The starting design is an antibody Fv that sits against a largely helical, acidic face of its target, a bacterial antitoxin SocA-like Panacea domain-containing protein.

Target: MADVFDVSAYILKKAGPMTAMKLQKLVYYSQAWSLVWDESPLFDERIEAWANGPVCPDLYFEHQGQFTVSREPKGDAKALTKDERETVDAILKHYGNKRAHWLSDLTHKEDPWRNARRGLPDGVRSNRVISHASMAEFYGNL

Starting design: VH: QVQLQESGPGLVKPSETLSLTCTVSGFSRTFYFIHWVRQAPGKGLEWLGVILEPNHAIYNTPFTSRLTISVDTSKNQFSLKLSSVTAADTAVYYCARLKIRRSAHWGQGTLVTVSS VL: EIVLTQSPDFQSVTPKEKVTITCRASQSVEDLLHWYQQKPDQSPKLLIKHASELASGIPSRFSGSGSGTDFTLTINSLEAEDAATYYCQQVKESRRTFGQGTKLEIK

Backbone model:
């Protein structure tokens, strides 16, 4: 059963080094579309609605101090099933050429992040969870 | 392999609540979306709803006032309750895993008859 | 709500003939349409995924085509075991909908 570090390792293997911010957004979209297409989470680790967009805190703390991430030693890319790899590959094809800030700005316009932040001033720190249901409903109706 | 099994009483009286359980096995994750579908005798398939998380279900519009779908994730047990039943609710009830890009898995179905 | 309308509702068919069943959606579902086969007293069985992809274990005499609003299921050389009711299903939205069904019987 894959975890977020396995997904991160797979993304880095397929797309090469990238900023920690971009990696977080690709991980977020991989989870969101796994919930839509496979009706199953790709990983069990939570995603929170931070000021600068969706973040998996477990992955964030693993990358603390790194602007660019090249490897994910806690993850094994081979832990993903064929179906899970197909989902992540589709995410990389669609979003992988976008810059980190473009992806971050996109998440700020979408209901899962916005609704988890409802009632908070802009820029205020938050650890509210973006639920699987919120992601599945929004992205499944695009 | 994913396996789904519906269970519950085969006979329910009018105006009472129909209550069914779907037990799911073969999943390794803590949460899975489960759909409920029914089929009146000689009629087509009717989608009832899906549960996305505990306390978060989407219902087919005609059923929003009478239908409750829930889950006990510790047992991988999903429940359907339909209140104020009439003869029109007589049907085979299925629970199903209806993935968009993958294979579907259906339970065997259980007939519920609403009769005095 | 996305409404799916199948045609015909019922058809008597002869073995070895080519059979065509259509499904029309009230709005575009892209290629996100599945076909199911249901025999009496059985659960629905997935035949075609995403308009045109054969599900695992389904004979090659079955095929699907279409995108957007108009979809077709074809059985190229009907066999007796293909007598069943066929349903299209859209998976574009979380609120799934099914077509009303097409019943095929052998003459």
């Amino acid at each position: 059963m894959a975890d977020v570090f396995d997904v991160s390792a797979y993304i880095l293997k397929k797309a090469g080094p990238m900023t920690a911010m971009k990696l977080q957004k690709l991980v977020y979209y991989s989870q969101a579309w796994s919930l839509v297409w496979d009706e199953s989470p790709l990983f069990d680790e939570r995603i929170e609605a931070w000021a600068n967009g969706p973040v998996c805190p477990d992955l964030y703390f693993e990358h603390q101090g790194q602007f660019t991430v090249s490897r994910e030693p806690k993850g094994d890319a081979k832990a993903l099933t064929k179906d899970e790899r197909e989902t992540v590959d589709a995410i990389l094809k669609h979003y992988g050429n976008k810059r980190a800030h473009w992806l971050s700005d996109l998440t700020h316009k979408e209901d899962p992040w916005r609704n988890a932040r409802r009632g908070l001033p802009d820029g205020v720190r938050s650890n509210r969870v973006i639920s699987h249901a919120s992601m599945a409903e929004f992205y499944g109706n695009l | 392999q994913v396996q789904l099994q519906e269970s519950g009483p085969g006979l329910v009286k009018p105006s009472e609540t129909l209550s069914l359980t779907c037990t799911v096995s073969g999943f390794s994750r803590t949460f899975y979306f489960i759909h409920w579908v029914r089929q009146a005798p000689g009629k087509g398939l009717e989608w009832l709803g899906v549960i996305l998380e505990p306390n978060h279900a989407i219902y087919n519009t005609p059923f929003t006032s009478r239908l409750t779908i829930s889950v006990d994730t510790s047992k991988n047990q999903f429940s359907l309750k339909l209140s104020s039943v009439t003869a029109a609710d007589t049907a085979v009830y299925y629970c199903a895993r209806l993935k968009i890009r993958r294979s579907a898995h259906w339970g065997q179905g259980t007939l519920v008859t609403v009769s005095s | 709500e996305i409404v799916l309308t199948q045609s015909p509702d019922f058809q008597s068919v002869t073995p070895k003939e080519k059979v065509t069943i259509t499904c029309r959606a009230s709005q575009s579902v892209e290629d996100l349409l599945h076909w199911y086969q249901q025999k009496p007293d059985q659960s629905p069985k997935l035949l075609i995924k995403h308009a045109s992809e054969l599900a695992s274990g389904i004979p090659s005499r079955f095929s699907g085509s279409g995108s957007g609003t108009d979809f077709t299921l074809t059985i190229n050389s009907l066999e007796a075991e293909d007598a069943a009711t066929y349903y299209c299903q859209q998976v574009k939205e979380s609120r799934r909908t099914f077509g009303q069904g097409t019943k095929l019987e052998i003459k």

All structures and effects described here come from computational prediction, with nothing measured. Numbering runs sequentially along each chain; antibody residues are marked VH or VL, and unmarked residues are the target's.

VH F33, VH H35, VH R97 and VL R96 gather around E39. CDR-H3 runs along V36 to D38, with VH R102 reaching across to D83 and E86. CDR-H2 lies over H132, A133 and E137, while VH R29 meets the target's N-terminus and VL K92 its C-terminus.

## Round 1: VH 33

In the VH F33->Y variant, predicted recognition of the target is poorer than in the parent. The phenylalanine rests against L35, E39 and A136, and tyrosine keeps only the last two. The added hydroxyl probably fits badly in this partly nonpolar spot, and VH F33 stays.

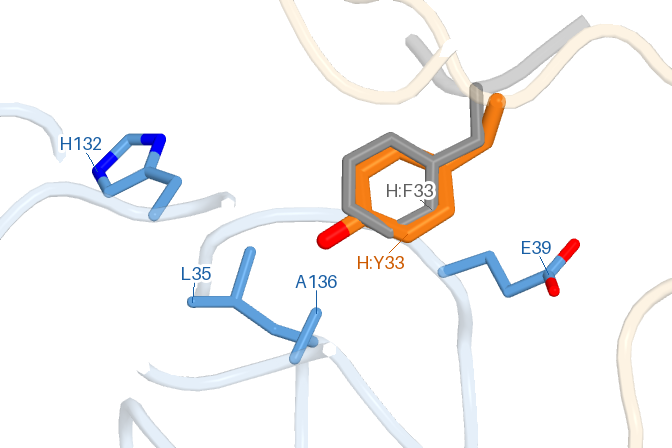
VH F33->Y beside L35, E39, H132 and A136, with the old side chain gray, the new one orange and target residues blue. Each close-up shows one of several predicted models, with close polar atoms joined by dashes; the discussion ignores those that don't recur across predictions.

## Round 2: VH 102

The change is VH R102->P, and the modelled hold on the target is much tighter. The arginine forms salt bridges with D38, D83 and E86, whereas proline makes no lasting contact. However, neighbouring VH R101 now pairs with D38 and leans on D83. Proline may shape the loop in its favor, or remove a competitor for the same carboxylates. This variant becomes the parent.

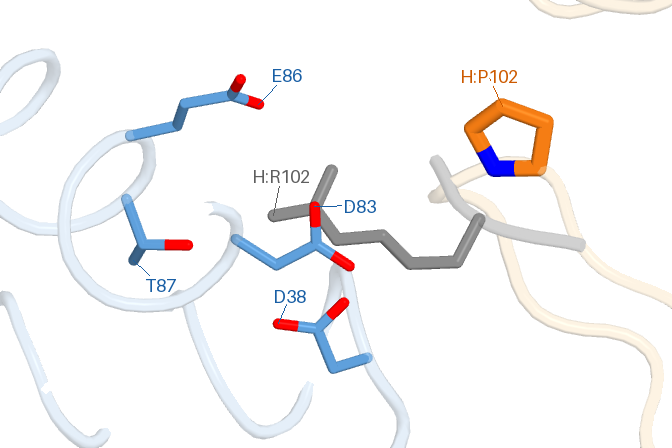
VH R102->P with D38, D83, E86 and T87.

## Round 3: VH 33 and 97

With VH F33->V and VH R97->T together, predicted binding drops steeply. Valine still touches E39 but falls short of L35 and A136, and threonine gives up the arginine's hydrogen bonds to the D38 and E39 backbone. The cost cannot be divided between them, and neither is kept.

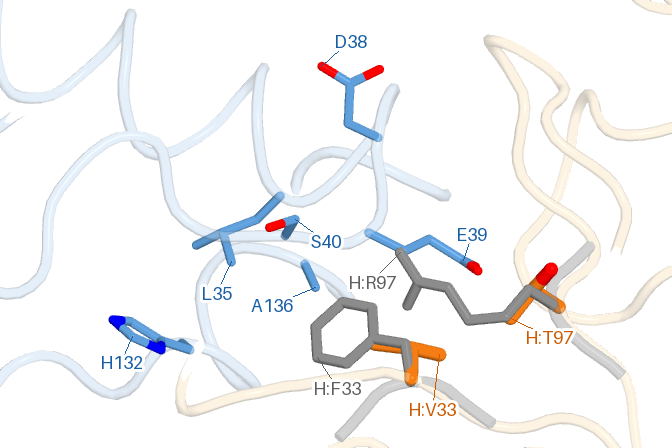
VH F33->V and VH R97->T among L35, D38, E39 and A136.

## Round 4: VH 35

For VH H35->L, computed binding is far weaker. The histidine hydrogen-bonds to E39, which a leucine side chain cannot do. That is a plausible cause, but the variant cannot be placed reliably on the target, so its contacts are unknown. The parent stands.

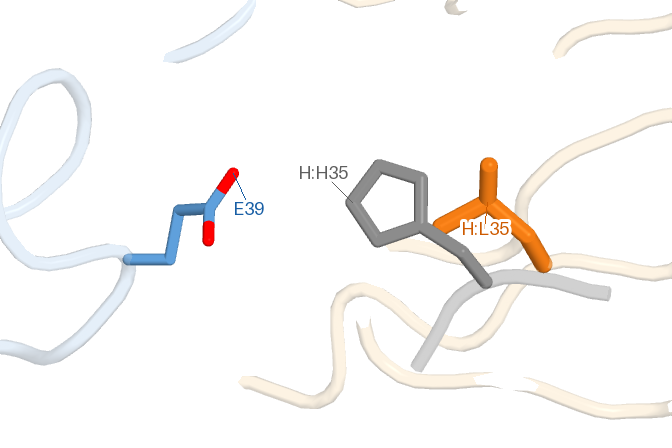
VH H35->L and the target's E39.

## Round 5: VL 93 and 94

The variant with VL E93->H and VL S94->I is predicted to recognize the target better than the parent does. The glutamate only grazes G140 and N141, while histidine settles against N141. Isoleucine gives up the serine's side-chain hydrogen bond to N141, keeps the backbone one, and adds contact with A136 and a main-chain bond to G140. Extra nonpolar contact and one less negative charge near an acidic target could both help. The two go forward together.

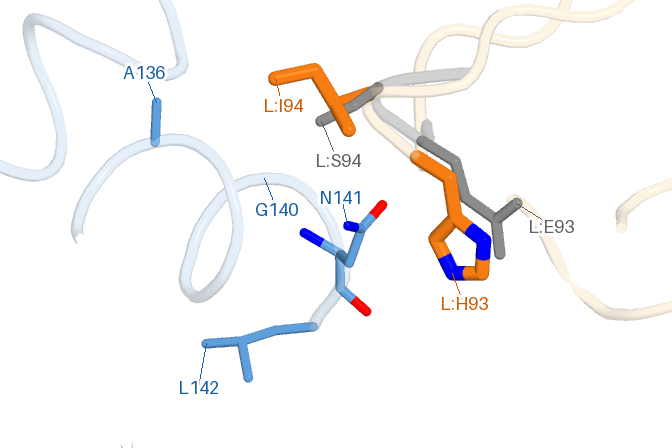
VL E93->H and VL S94->I near A136, G140, N141 and L142.

## Round 6: VH 102

Changing VH P102->R loosens the predicted hold. Arginine recovers its salt bridges to D38, D83 and E86, but VH H35 and VH K99 no longer press against E39, and VH R97 loses its bond to the D38 backbone. Those bridges seem to come at the expense of the fit around E39, so proline stays.

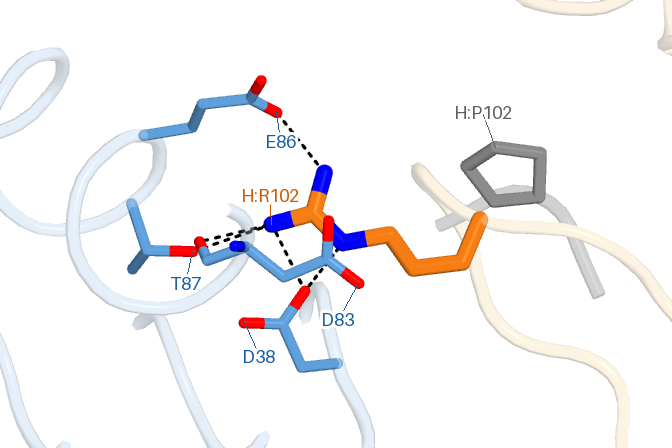
VH P102->R with D38, D83, E86 and T87.

## Round 7: VH 100

With VH I100->R, predicted binding goes up. Both residues lie against V36 and W37 and make the same main-chain hydrogen bond to W37, so the local contacts do not explain the gain. VL L32 newly touches W37, and added positive charge may suit the acidic surface. The arginine joins the parent.

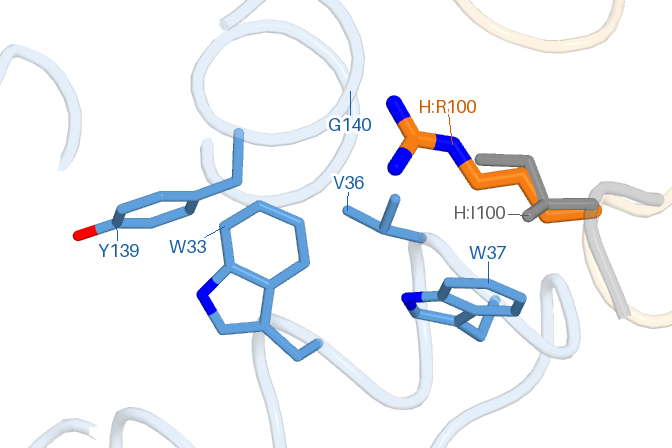
VH I100->R among W33, V36, W37, Y139 and G140.

## Round 8: VH 33

The computed result for VH F33->K is much weaker binding. Lysine touches E39 and hydrogen-bonds to the L35 backbone, but the ring's packing against L35 and A136 is gone, as is a main-chain bond to E39. Even beside a glutamate, a flexible cation appears a poor substitute for a flat hydrophobic ring. The mutation is dropped.

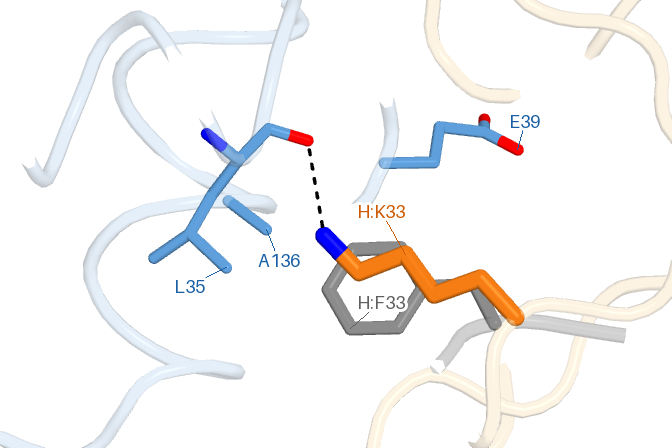
VH F33->K beside L35, E39 and A136.

## Round 9: VH 35

In the VH H35->I variant, modelled recognition is far poorer than in the parent. Isoleucine scarcely reaches E39, and the antibody shifts on the target. VH E53 and VH R97 lose bonds to the backbone of H132 and D38 respectively, and VH R101 stops packing against W37. As with leucine, this suggests that E39 needs a polar partner here. Histidine is retained.

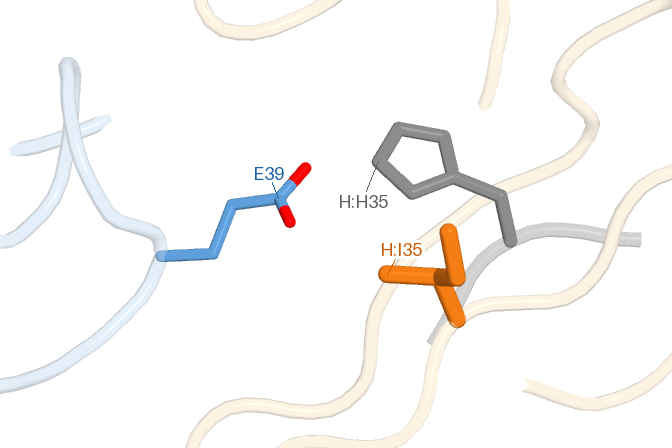
VH H35->I and the target's E39.

## Round 10: VH 58

The change VH I58->L leaves the expected hold about as tight as before. Either isomer rests on E137, so the branching seems to matter little, although VH R101 loses its packing against D38. The parent keeps isoleucine.

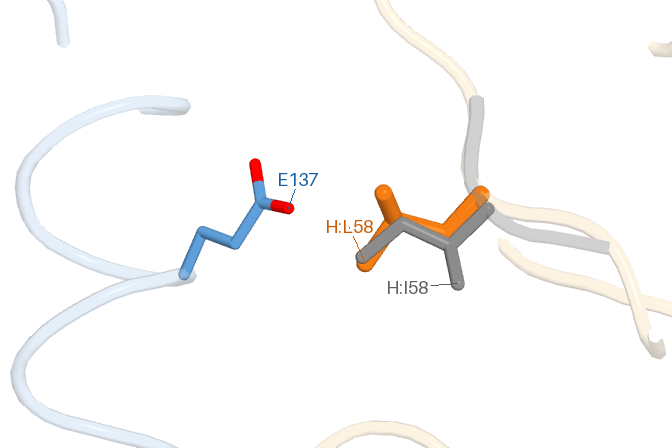
VH I58->L next to E137.

## Round 11: VL 96

With VL R96->L, predicted binding goes down. The salt bridge to E39 disappears, and leucine finds no stable contact in its place. The links from VH E53 to H132, VL L32 to W37 and VL I94 to N141 also go, suggesting that the charge pair helps seat both chains. Arginine stays.

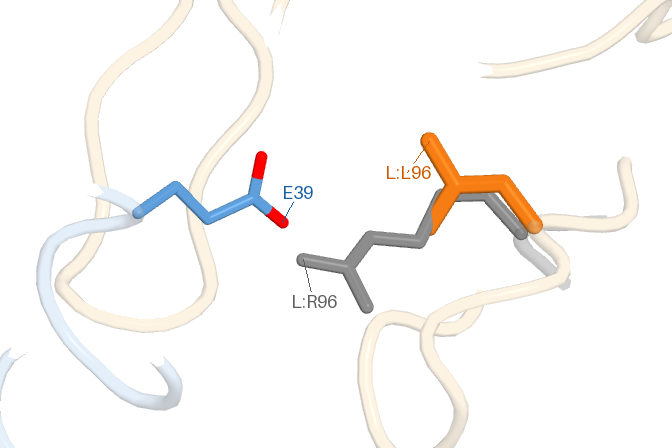
VL R96->L and the target's E39.

## Round 12: VH 101

For VH R101->V, computed binding is weaker. In this parent the arginine forms salt bridges with D38, D83 and E86 and hydrogen-bonds to T87 and the D83 backbone. Valine preserves only the packing and main-chain bond with W37. Leaving the acidic cluster without this partner probably explains the loss, and the parent is unchanged.

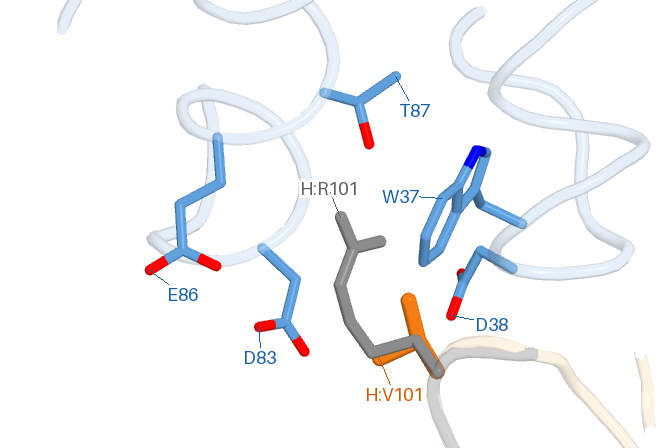
VH R101->V with W37, D38, D83, E86 and T87.

## Round 13: VH 52

The VH L52->K variant is predicted to recognize the target less well than the parent. Lysine stays against A133 and adds a salt bridge to E137, but VH H56 and VH I58 both let go of that glutamate, and VL I94 loses its bond to G140. New bonds from VH R29 to the A2 backbone and VH R100 to the G140 backbone apparently do not compensate. The lysine seems to displace existing partners of E137, and it is not kept.

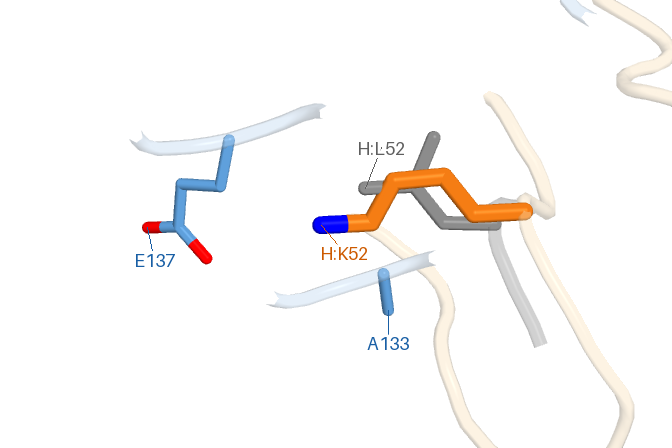
VH L52->K beside A133 and E137.

## Round 14: VH 32

Changing VH Y32->H makes the modelled hold neither appreciably tighter nor looser. Tyrosine only brushes E39, while histidine lies against S40, and VH E53 loses its bond to H132. This looks like an even trade at a peripheral position. Tyrosine remains.

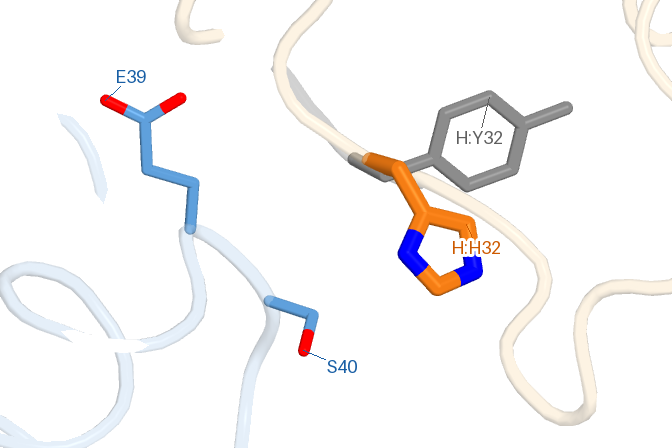
VH Y32->H near E39 and S40.

## Round 15: VH 97 and 101

With VH R97->H and VH R101->V combined, predicted binding falls sharply. Valine again abandons the acidic cluster, while histidine keeps the bonds to the D38 and E39 backbone. VH F31 gains a bond to S40, but contacts from VH E53 to H132, VH K99 to E39 and VL L32 to W37 are lost. The pair fares worse than the valine alone, so histidine probably adds a cost that its own contacts do not reveal. Neither goes forward.

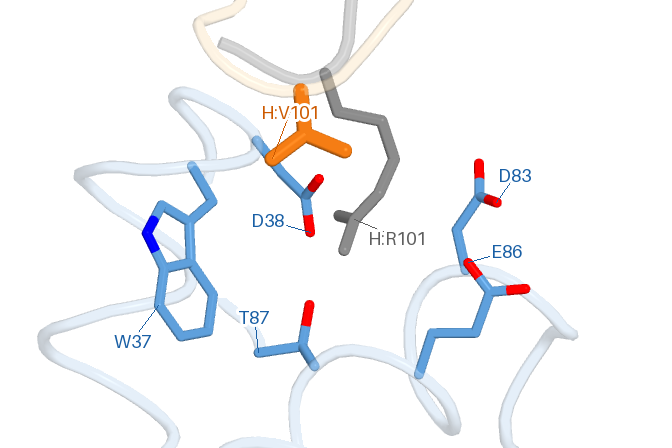
VH R101->V in the double variant, with W37, D38, D83, E86 and T87.

## Round 16: VH 53 and 97

For VH E53->Q with VH R97->V, computed binding is essentially unaltered. Glutamine exchanges hydrogen bonds to S131 and H132 for one to the A133 backbone, and valine makes no persistent contact. VH K99 comes off E39 and VH R101 loses its bridge to D83, while VH T30 picks up M1 and D44 and VH F31 bonds to S40. The bonds made by VH R97 may be dispensable, or the gains may offset their loss. The parent is retained.

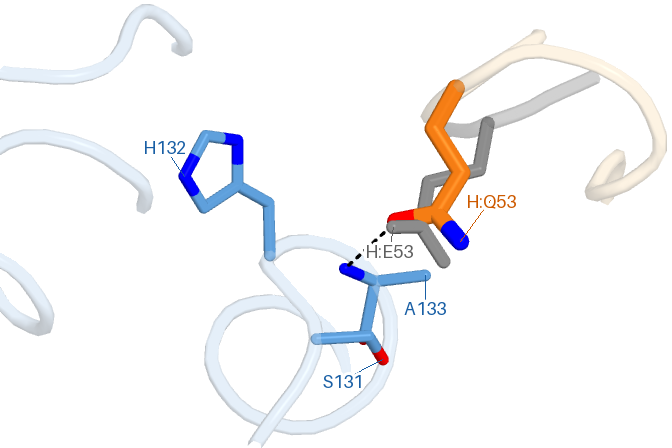
VH E53->Q beside S131, H132 and A133.

## The final design and what the target favors

The best design overall is the round 7 variant, carrying VH R102->P, VH I100->R, VL E93->H and VL S94->I. It is predicted to bind far better than the start, and its interface is modelled with confidence.

Final design: VH: QVQLQESGPGLVKPSETLSLTCTVSGFSRTFYFIHWVRQAPGKGLEWLGVILEPNHAIYNTPFTSRLTISVDTSKNQFSLKLSSVTAADTAVYYCARLKRRPSAHWGQGTLVTVSS VL: EIVLTQSPDFQSVTPKEKVTITCRASQSVEDLLHWYQQKPDQSPKLLIKHASELASGIPSRFSGSGSGTDFTLTINSLEAEDAATYYCQQVKHIRRTFGQGTKLEIK

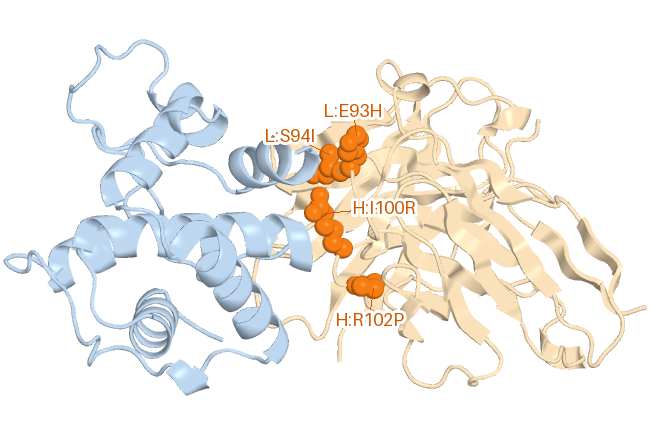
The whole final complex, with the target pale blue, the antibody pale orange and side chains that differ from the start as orange spheres.

The predictions favor a closely fitted site around E39: a phenyl ring at VH 33 that also covers L35 and A136, a hydrogen-bonding histidine at VH 35, and an arginine at VL 96 for the salt bridge. In CDR-H3 they favor arginine at VH 100 along V36 and W37, arginine at VH 101 facing D38, D83 and E86, and proline at VH 102. Histidine and isoleucine at VL 93 and 94, tested only as a pair, suit the target's C-terminal end. There is some latitude at VH 32 and VH 58, and at VH 53 and VH 97 when they change together to glutamine and valine.

The predictions argue against altering the VH 33 ring, and against aliphatic side chains at VH 35, VH 101 or VL 96. They also disfavor lysine at VH 52 and arginine at VH 102: acidic as this surface is, an added salt bridge appears not to pay when it disturbs contacts that neighbouring residues already make.